Biochemist: How does a binder grip a site where acidic side chains sit among aromatic rings and polar loops? The target is a gamma-glutamylcyclotransferase family protein: MTNADYLFVYGTLKRGFCNHHWLGGARYISAAKTVKDFALYTIEYPFLCHTPALYPVFGEVYQISASELARADELEQHPDDYCREVIEVLLEDGTPLMAWAYFHPRPQGRLLTEGVFTAGA

The starting design is a 63-residue minibinder: QTAREEELRRIKNALIRMARKAGRSMEQVLEVLEEMDVTGEEREALRRKVEEVFAKYGLPVSQ

Here is the predicted structure of the unmutated complex.
């Protein structure tokens, strides 16, 4: 596995959301969407799931340090709760990029009809 | 036995998510715990774990 310096965030780590500060000084790169289709389930925060494969998921990409990734791992309780994998995303300009994303094997809440987690969702 | 232990681990993870990802106070998290279908011994163990997390990260006891 290549050492990915990027994290794709789709939930409460996004700009304007309650946990964004966990990213610390990580550099915002671009809005992005996943190349493959996934599912989002939500309560107050979302769960990214491999199945059912319904839609691309929209979010943001940050360039992160090893220490910033470790802090995100702590928030996500990786690997006991969320598990991260490297996935392919497309930036706003169409550039493909490999980035970490947090998945969950046992989601809760309602299944979203599109791949966008919003405030109040 | 092992299935129950996994279920309790998932409950613990959910309570911790409420605290750290959703920003709920200890009072709010413990109110949810009181409604869960767990034994008294299990509830006490989960309560102690919640308290440990709140203390470890300096999280708010009440809103």
């Amino acid at each position: 596995m290549t050492n990915a310096d990027y994290l794709f965030v789709y939930g409460t780590l996004k700009r304007g959301f309650c946990n964004h500060h966990w990213l610390g000084g990580a550099r915002y790169i671009s809005a992005a969407k996943t190349v493959k289709d996934f599912a989002l389930y939500t309560i107050e925060y979302p769960f990214l799931c491999h199945t059912p494969a319904l839609y691309p998921v929209f979010g943001e990409v940050y360039q992160i340090s090893a220490s910033e990734l470790a802090r995100a791992d702590e928030l996500e309780q990786h690997p006991d709760d969320y598990c991260r994998e490297v996935i392919e995303v497309l930036l706003e300009d169409g550039t493909p990029l490999m980035a970490w994303a947090y998945f969950h094997p046992r989601p809760q809440g309602r299944l979203l009809t599109e791949g966008v987690f919003t405030a109040g969702a | 036995q092992t299935a129950r232990e996994e279920e309790l681990r998932r409950i613990k993870n959910a309570l911790i998510r409420m605290a750290r990802k959703a920003g709920r106070s200890m009072e709010q998290v413990l109110e949810v715990l009181e409604e869960m279908d767990v034994t008294g011994e299990e509830r006490e163990a989960l309560r102690r774990k919640v308290e440990e997390v709140f203390a470890k990260y300096g999280l708010p006891v009440s809103q």

Structural biologist: It has to satisfy charges and hydrogen bonds while covering nonpolar surface. Every structure here, and every verdict on binding, is computed rather than measured.

Biochemist: Does N13V strengthen or weaken the complex?

Structural biologist: It is predicted to weaken it. Asn13, in the binder's first helix, hydrogen-bonds to the backbone of target Asp80 and rests against Asp81. Valine's side chain cannot hydrogen-bond, which may be why the variant has no reliable pose. The start remains our working design, which only an improvement replaces.

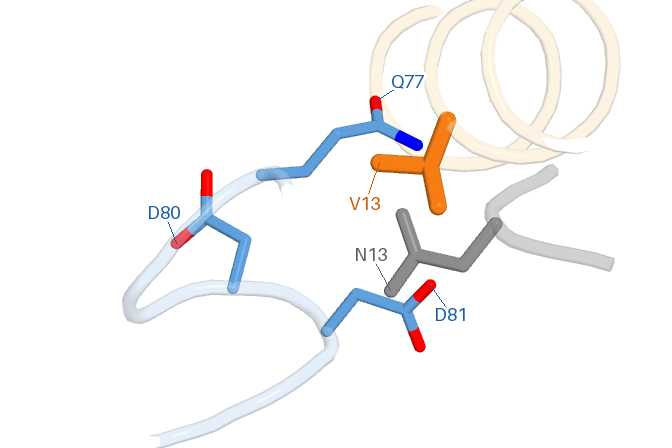
N13V beside target Gln77, Asp80 and Asp81, with the old side chain gray, the new one orange and target residues blue. Throughout, dashed lines are the polar contacts of just the one model drawn; the description keeps to bonds found in a majority of the models.

Biochemist: Would R17Q/K21F/Y57R be a step backward?

Structural biologist: Yes, modelled binding worsens. Binder Arg17 and Lys21 form salt bridges with target Asp81 and Glu76, while Tyr57, in the third helix, hydrogen-bonds to target Glu74. Removing both positive charges probably hurts, but the variant's placement is uncertain and no mutation is isolated.

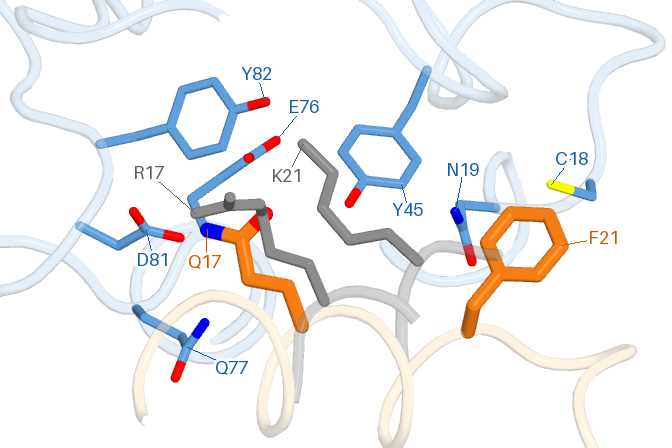
R17Q and K21F laid onto the earlier pose, near target Tyr45, Glu76, Asp81 and Tyr82.

Biochemist: What happens to binding with G23H?

Structural biologist: It is predicted to improve. Gly23, in the loop after the binder's first helix, makes no lasting contact. Histidine reaches target Cys18 and hydrogen-bonds to Asn19, apparently extending the interface. His23 joins the working design.

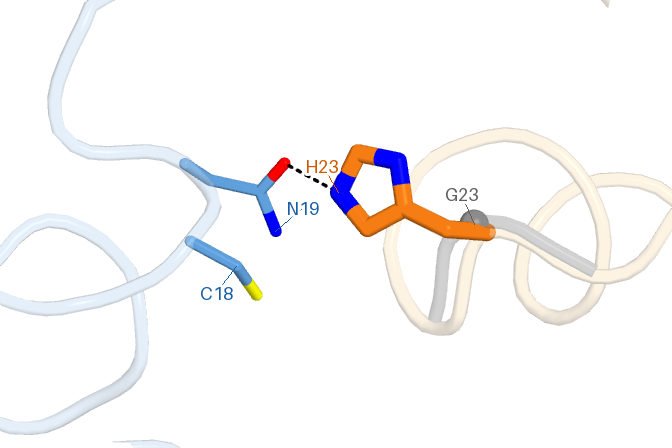
G23H beside target Cys18 and Asn19.

Biochemist: Is R9N/R10E/A22N an improvement or a regression?

Structural biologist: A large predicted regression, with no trustworthy pose. Binder Arg10 lies near target Arg106, so glutamate might relieve repulsion. However, the step also replaces Arg9, which bonds to the backbone of target Asp80, and enlarges Ala22, which nestles against target Glu44 and Tyr45. Their effects cannot be separated.

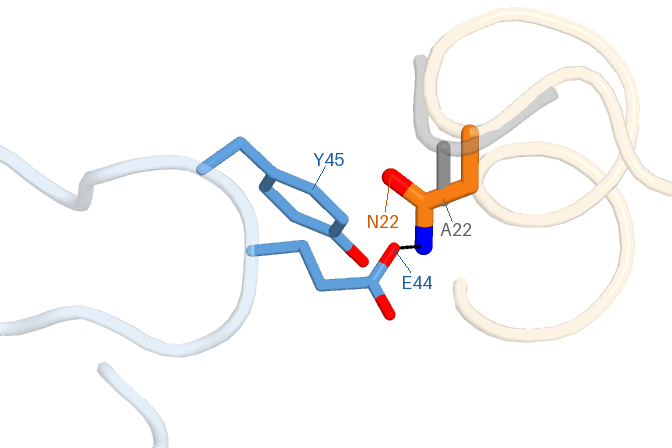
A22N beside target Glu44 and Tyr45.

Biochemist: Is it a worse binder after M18L?

Structural biologist: Yes, it is expected to bind worse. Met18, in the first helix, only grazes target Tyr45, and leucine makes no persistent contact. So small a difference hardly explains the result.

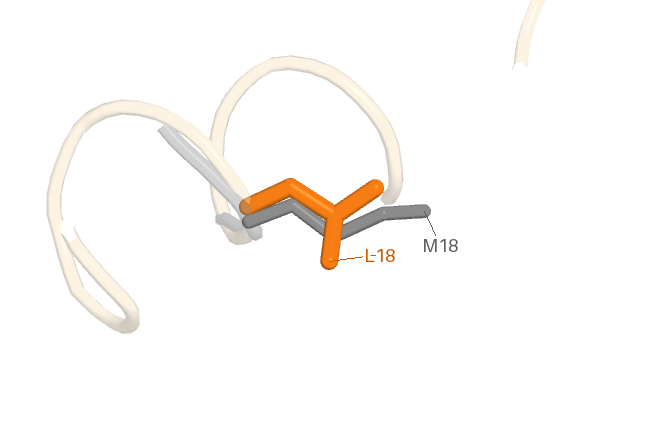
M18L, with no target residue close enough to draw.

Biochemist: Is the N13R variant worse than the working design?

Structural biologist: Yes, by prediction. Arginine keeps the hydrogen bonds to target Gln77 and Asp80 and adds packing. But binder Arg9 loses its bond to Asp80, and binder Arg20 trades a bond to the backbone of target Glu74 for a salt bridge. The longer side chain may unsettle its neighbors.

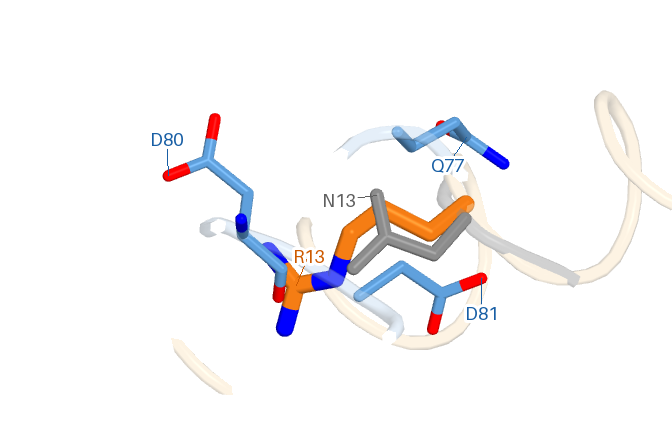
N13R beside target Gln77, Asp80 and Asp81.

Biochemist: Does H23M strengthen or weaken the complex?

Structural biologist: It weakens the modelled complex greatly. Methionine still touches target Cys18 but loses the hydrogen bond to Asn19, and binder Lys21 loses its backbone bond to that same residue. Packing alone seems insufficient here.

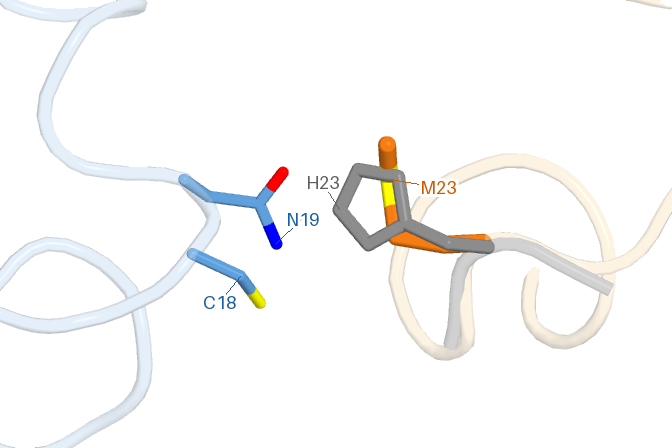
H23M beside target Cys18 and Asn19.

Biochemist: Would K12R/R20I/K21W set the binder back?

Structural biologist: Yes, predicted binding falls sharply, and no dependable pose emerges. Binder Lys12 only brushes target Asp80, whereas Arg20 lies against target Trp22, Glu74 and Leu75. Binder Lys21 pairs with target Glu76 and hydrogen-bonds to Tyr82. A bulky, neutral tryptophan plausibly suits that spot poorly, though all three mutations may contribute.

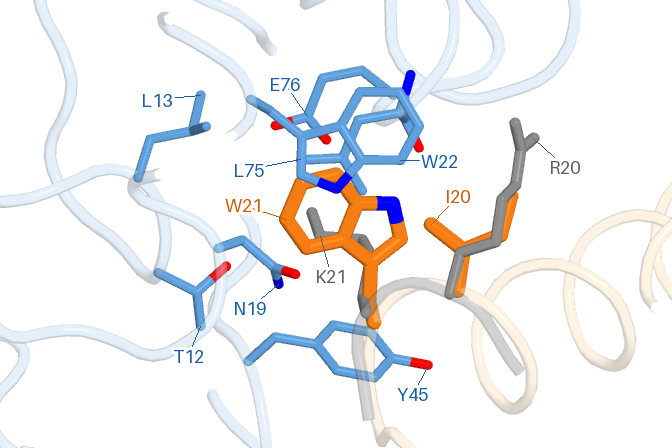
R20I and K21W laid onto the earlier pose, near target Trp22, Tyr45, Leu75 and Glu76.

Biochemist: What happens if we go with H23E?

Structural biologist: Computed binding gets much weaker, and the binder cannot be placed with confidence. Glutamate lacks the ring that meets target Cys18 and cannot donate a hydrogen bond to Asn19. Its charge may also be unwelcome at this acidic site.

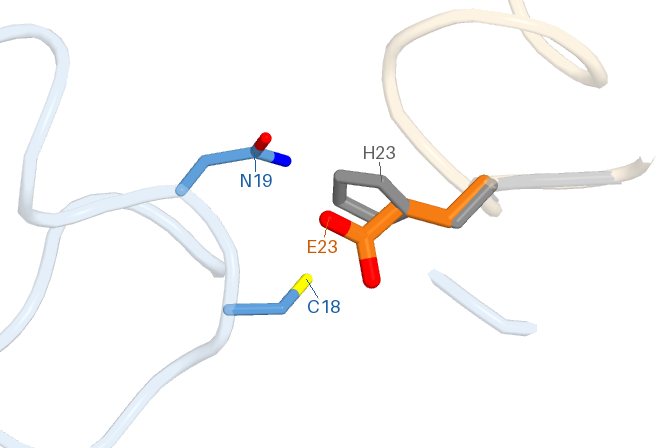
H23E beside target Cys18 and Asn19.

Biochemist: Is I16F/R20L/Y57F an improvement or a regression?

Structural biologist: A predicted improvement, and all three mutations carry forward. Binder Phe16 lies against target Gln77, as isoleucine does. Leu20 and Phe57 give up hydrogen bonds to target Glu74 but keep contact with Trp22, whose ring may favor nonpolar company. Elsewhere, binder Lys12 gains a salt bridge with target Asp80, while hydrogen bonds to target Gln77 and Gln108 disappear. The gain belongs to the combination.

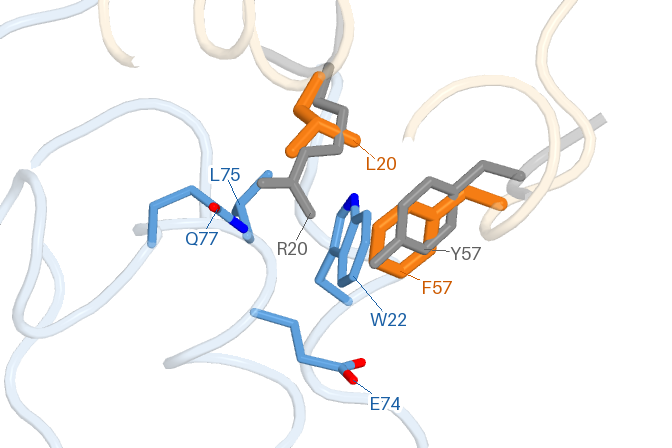
R20L and Y57F beside target Trp22, Glu74, Leu75 and Gln77.

Biochemist: Is it a worse binder after F16I?

Structural biologist: Yes, it is modelled to bind worse, so Phe16 helps in this background. Either side chain touches target Gln77. With isoleucine, binder Asn13 regains its bond to Gln77, but binder Lys12, Leu20 and Lys21 lose interactions with target Asp80, Trp22 and Tyr82, respectively. The ring may help seat the whole helix.

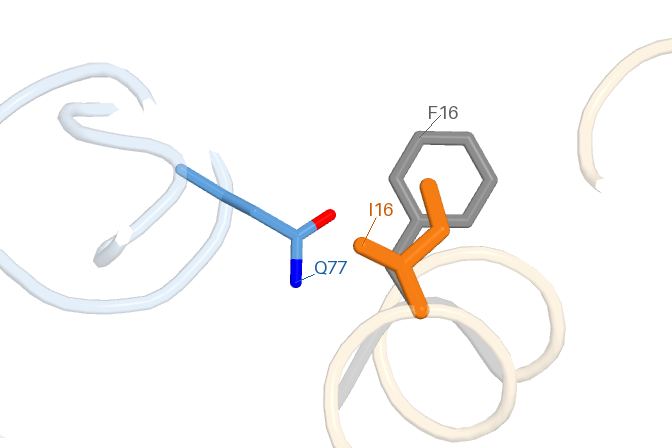
F16I beside target Gln77.

Biochemist: Is the R17N/L20Y variant worse at binding?

Structural biologist: Yes, far worse in the prediction, with no convincing pose. Binder Arg17 stretches across target Tyr45 and Phe47 and pairs with Asp81; asparagine has neither that reach nor that charge. Tyrosine might also crowd target Trp22 where leucine fits. Either could be responsible.

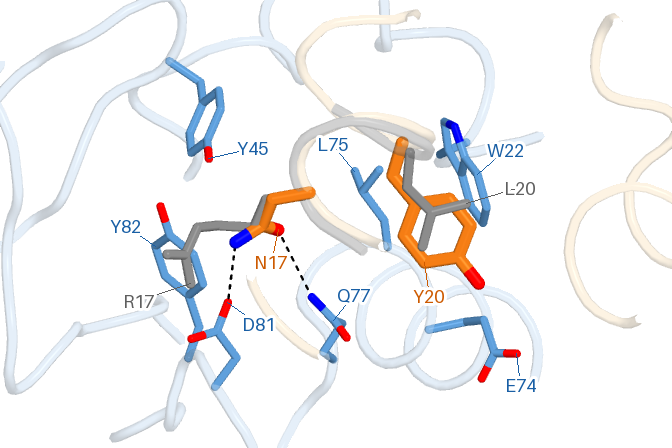
R17N and L20Y near target Trp22, Tyr45, Gln77 and Asp81.

Biochemist: Does M18L/E35R strengthen or weaken the complex?

Structural biologist: It is predicted to strengthen it, and both mutations enter the working design. Neither position holds a target contact before or after, although binder Leu20 now touches target Gln77 and binder Lys21 regains target Leu75. The cause is unclear. M18L alone hurts in an earlier background, but that does not prove that Arg35, in the second helix, supplies the gain.

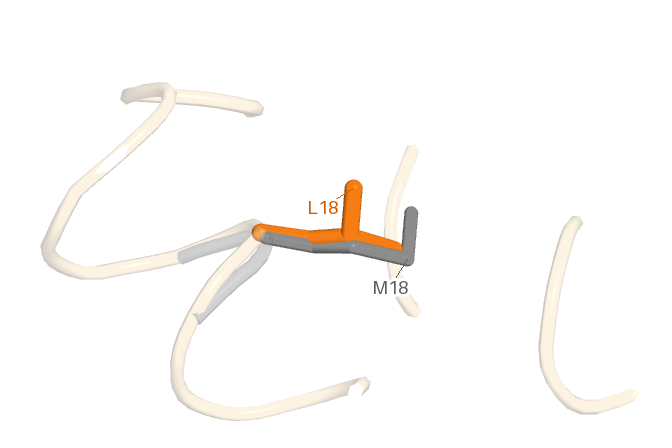
M18L, with no target residue near enough to show.

Biochemist: Would F16Y/H23G/R24Y be a step backward?

Structural biologist: Yes, expected binding worsens greatly. Binder Tyr16 still meets target Gln77, but Gly23 gives up target Cys18 and Asn19. Binder Tyr24 replaces a salt bridge to target Glu44 with a hydrogen bond and packing. The loop mutations are plausible causes, though none is isolated here.

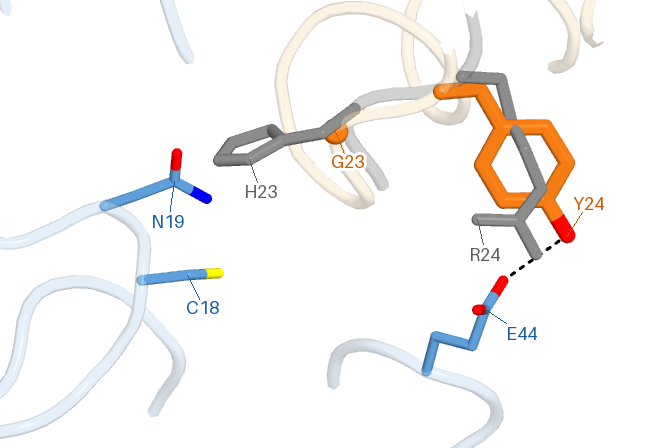
H23G and R24Y beside target Cys18, Asn19 and Glu44.

Biochemist: What happens to binding with R17S/F57M?

Structural biologist: It is predicted to get much weaker, and the pose becomes uncertain. Serine is too short and uncharged to copy arginine's hold on target Tyr45, Phe47 and Asp81. Methionine removes the ring lying against target Trp22 and Glu74. Both losses may matter.

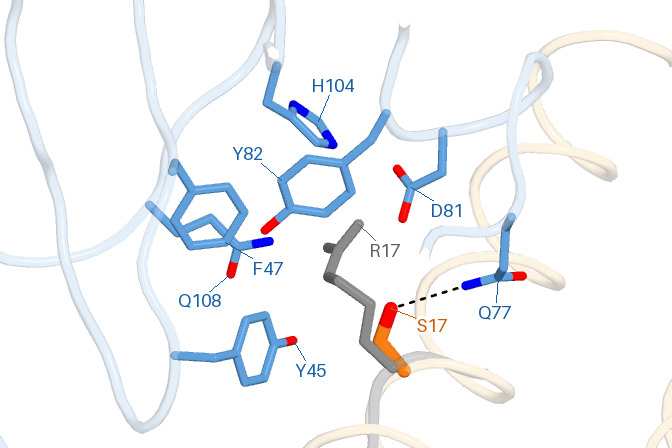
R17S near target Tyr45, Phe47 and Asp81.

Biochemist: Is R9K/H23F an improvement or a regression?

Structural biologist: A large computed regression. Binder Lys9 touches target Asp80 without arginine's hydrogen bond. Phe23 covers target Cys18 and Asn19 but also forms no hydrogen bond, and the binder's backbone bond to Asn19 shifts from Lys21 to Leu20. Keeping contact while losing polar partners appears costly.

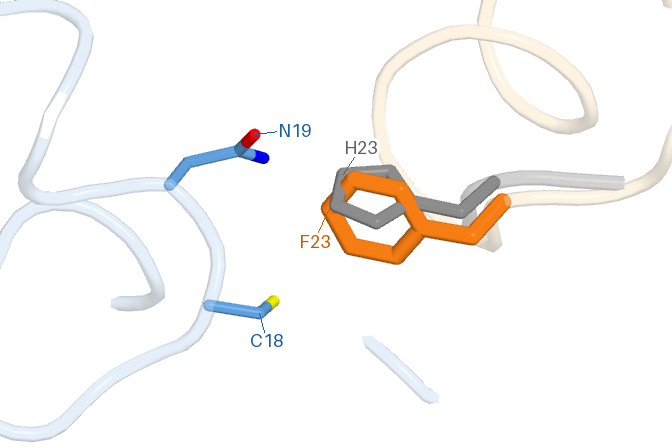
H23F beside target Cys18 and Asn19.

Biochemist: Which design comes out best overall?

Structural biologist: The one carrying I16F/M18L/R20L/G23H/E35R/Y57F. It has a confidently modelled interface and is predicted to bind far better than the start: QTAREEELRRIKNALFRLALKAHRSMEQVLEVLERMDVTGEEREALRRKVEEVFAKFGLPVSQ

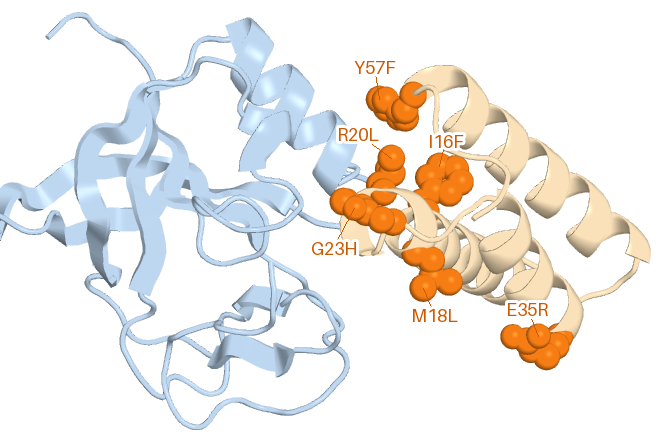
The final complex, with the target pale blue, the binder pale orange and side chains that differ from the start as orange spheres.

Biochemist: So what does this target want from a binder?

Structural biologist: The predictions favor a first helix that meets the target's acids with positive charges: binder Lys12, Arg17 and Lys21 pair with target Asp80, Asp81 and Glu76. Beyond that helix, binder Arg24 and Lys56 pair with target Glu44 and Glu74. Every variant replacing Arg17 or Lys21 fares worse, although always alongside other mutations.

They also favor binder Phe16 against target Gln77 and, as part of a combination, nonpolar Leu20 and Phe57 around target Trp22. Binder Arg9 and Asn13 supply hydrogen bonds to the backbone of target Asp80. At binder position 23, histidine does best, and it is the only residue tried that is seen both to touch target Cys18 and to hydrogen-bond to Asn19.

They argue against valine or arginine at binder position 13, against shortening or neutralizing the central basic side chains, and against exchanging His23 for an acidic or purely nonpolar residue.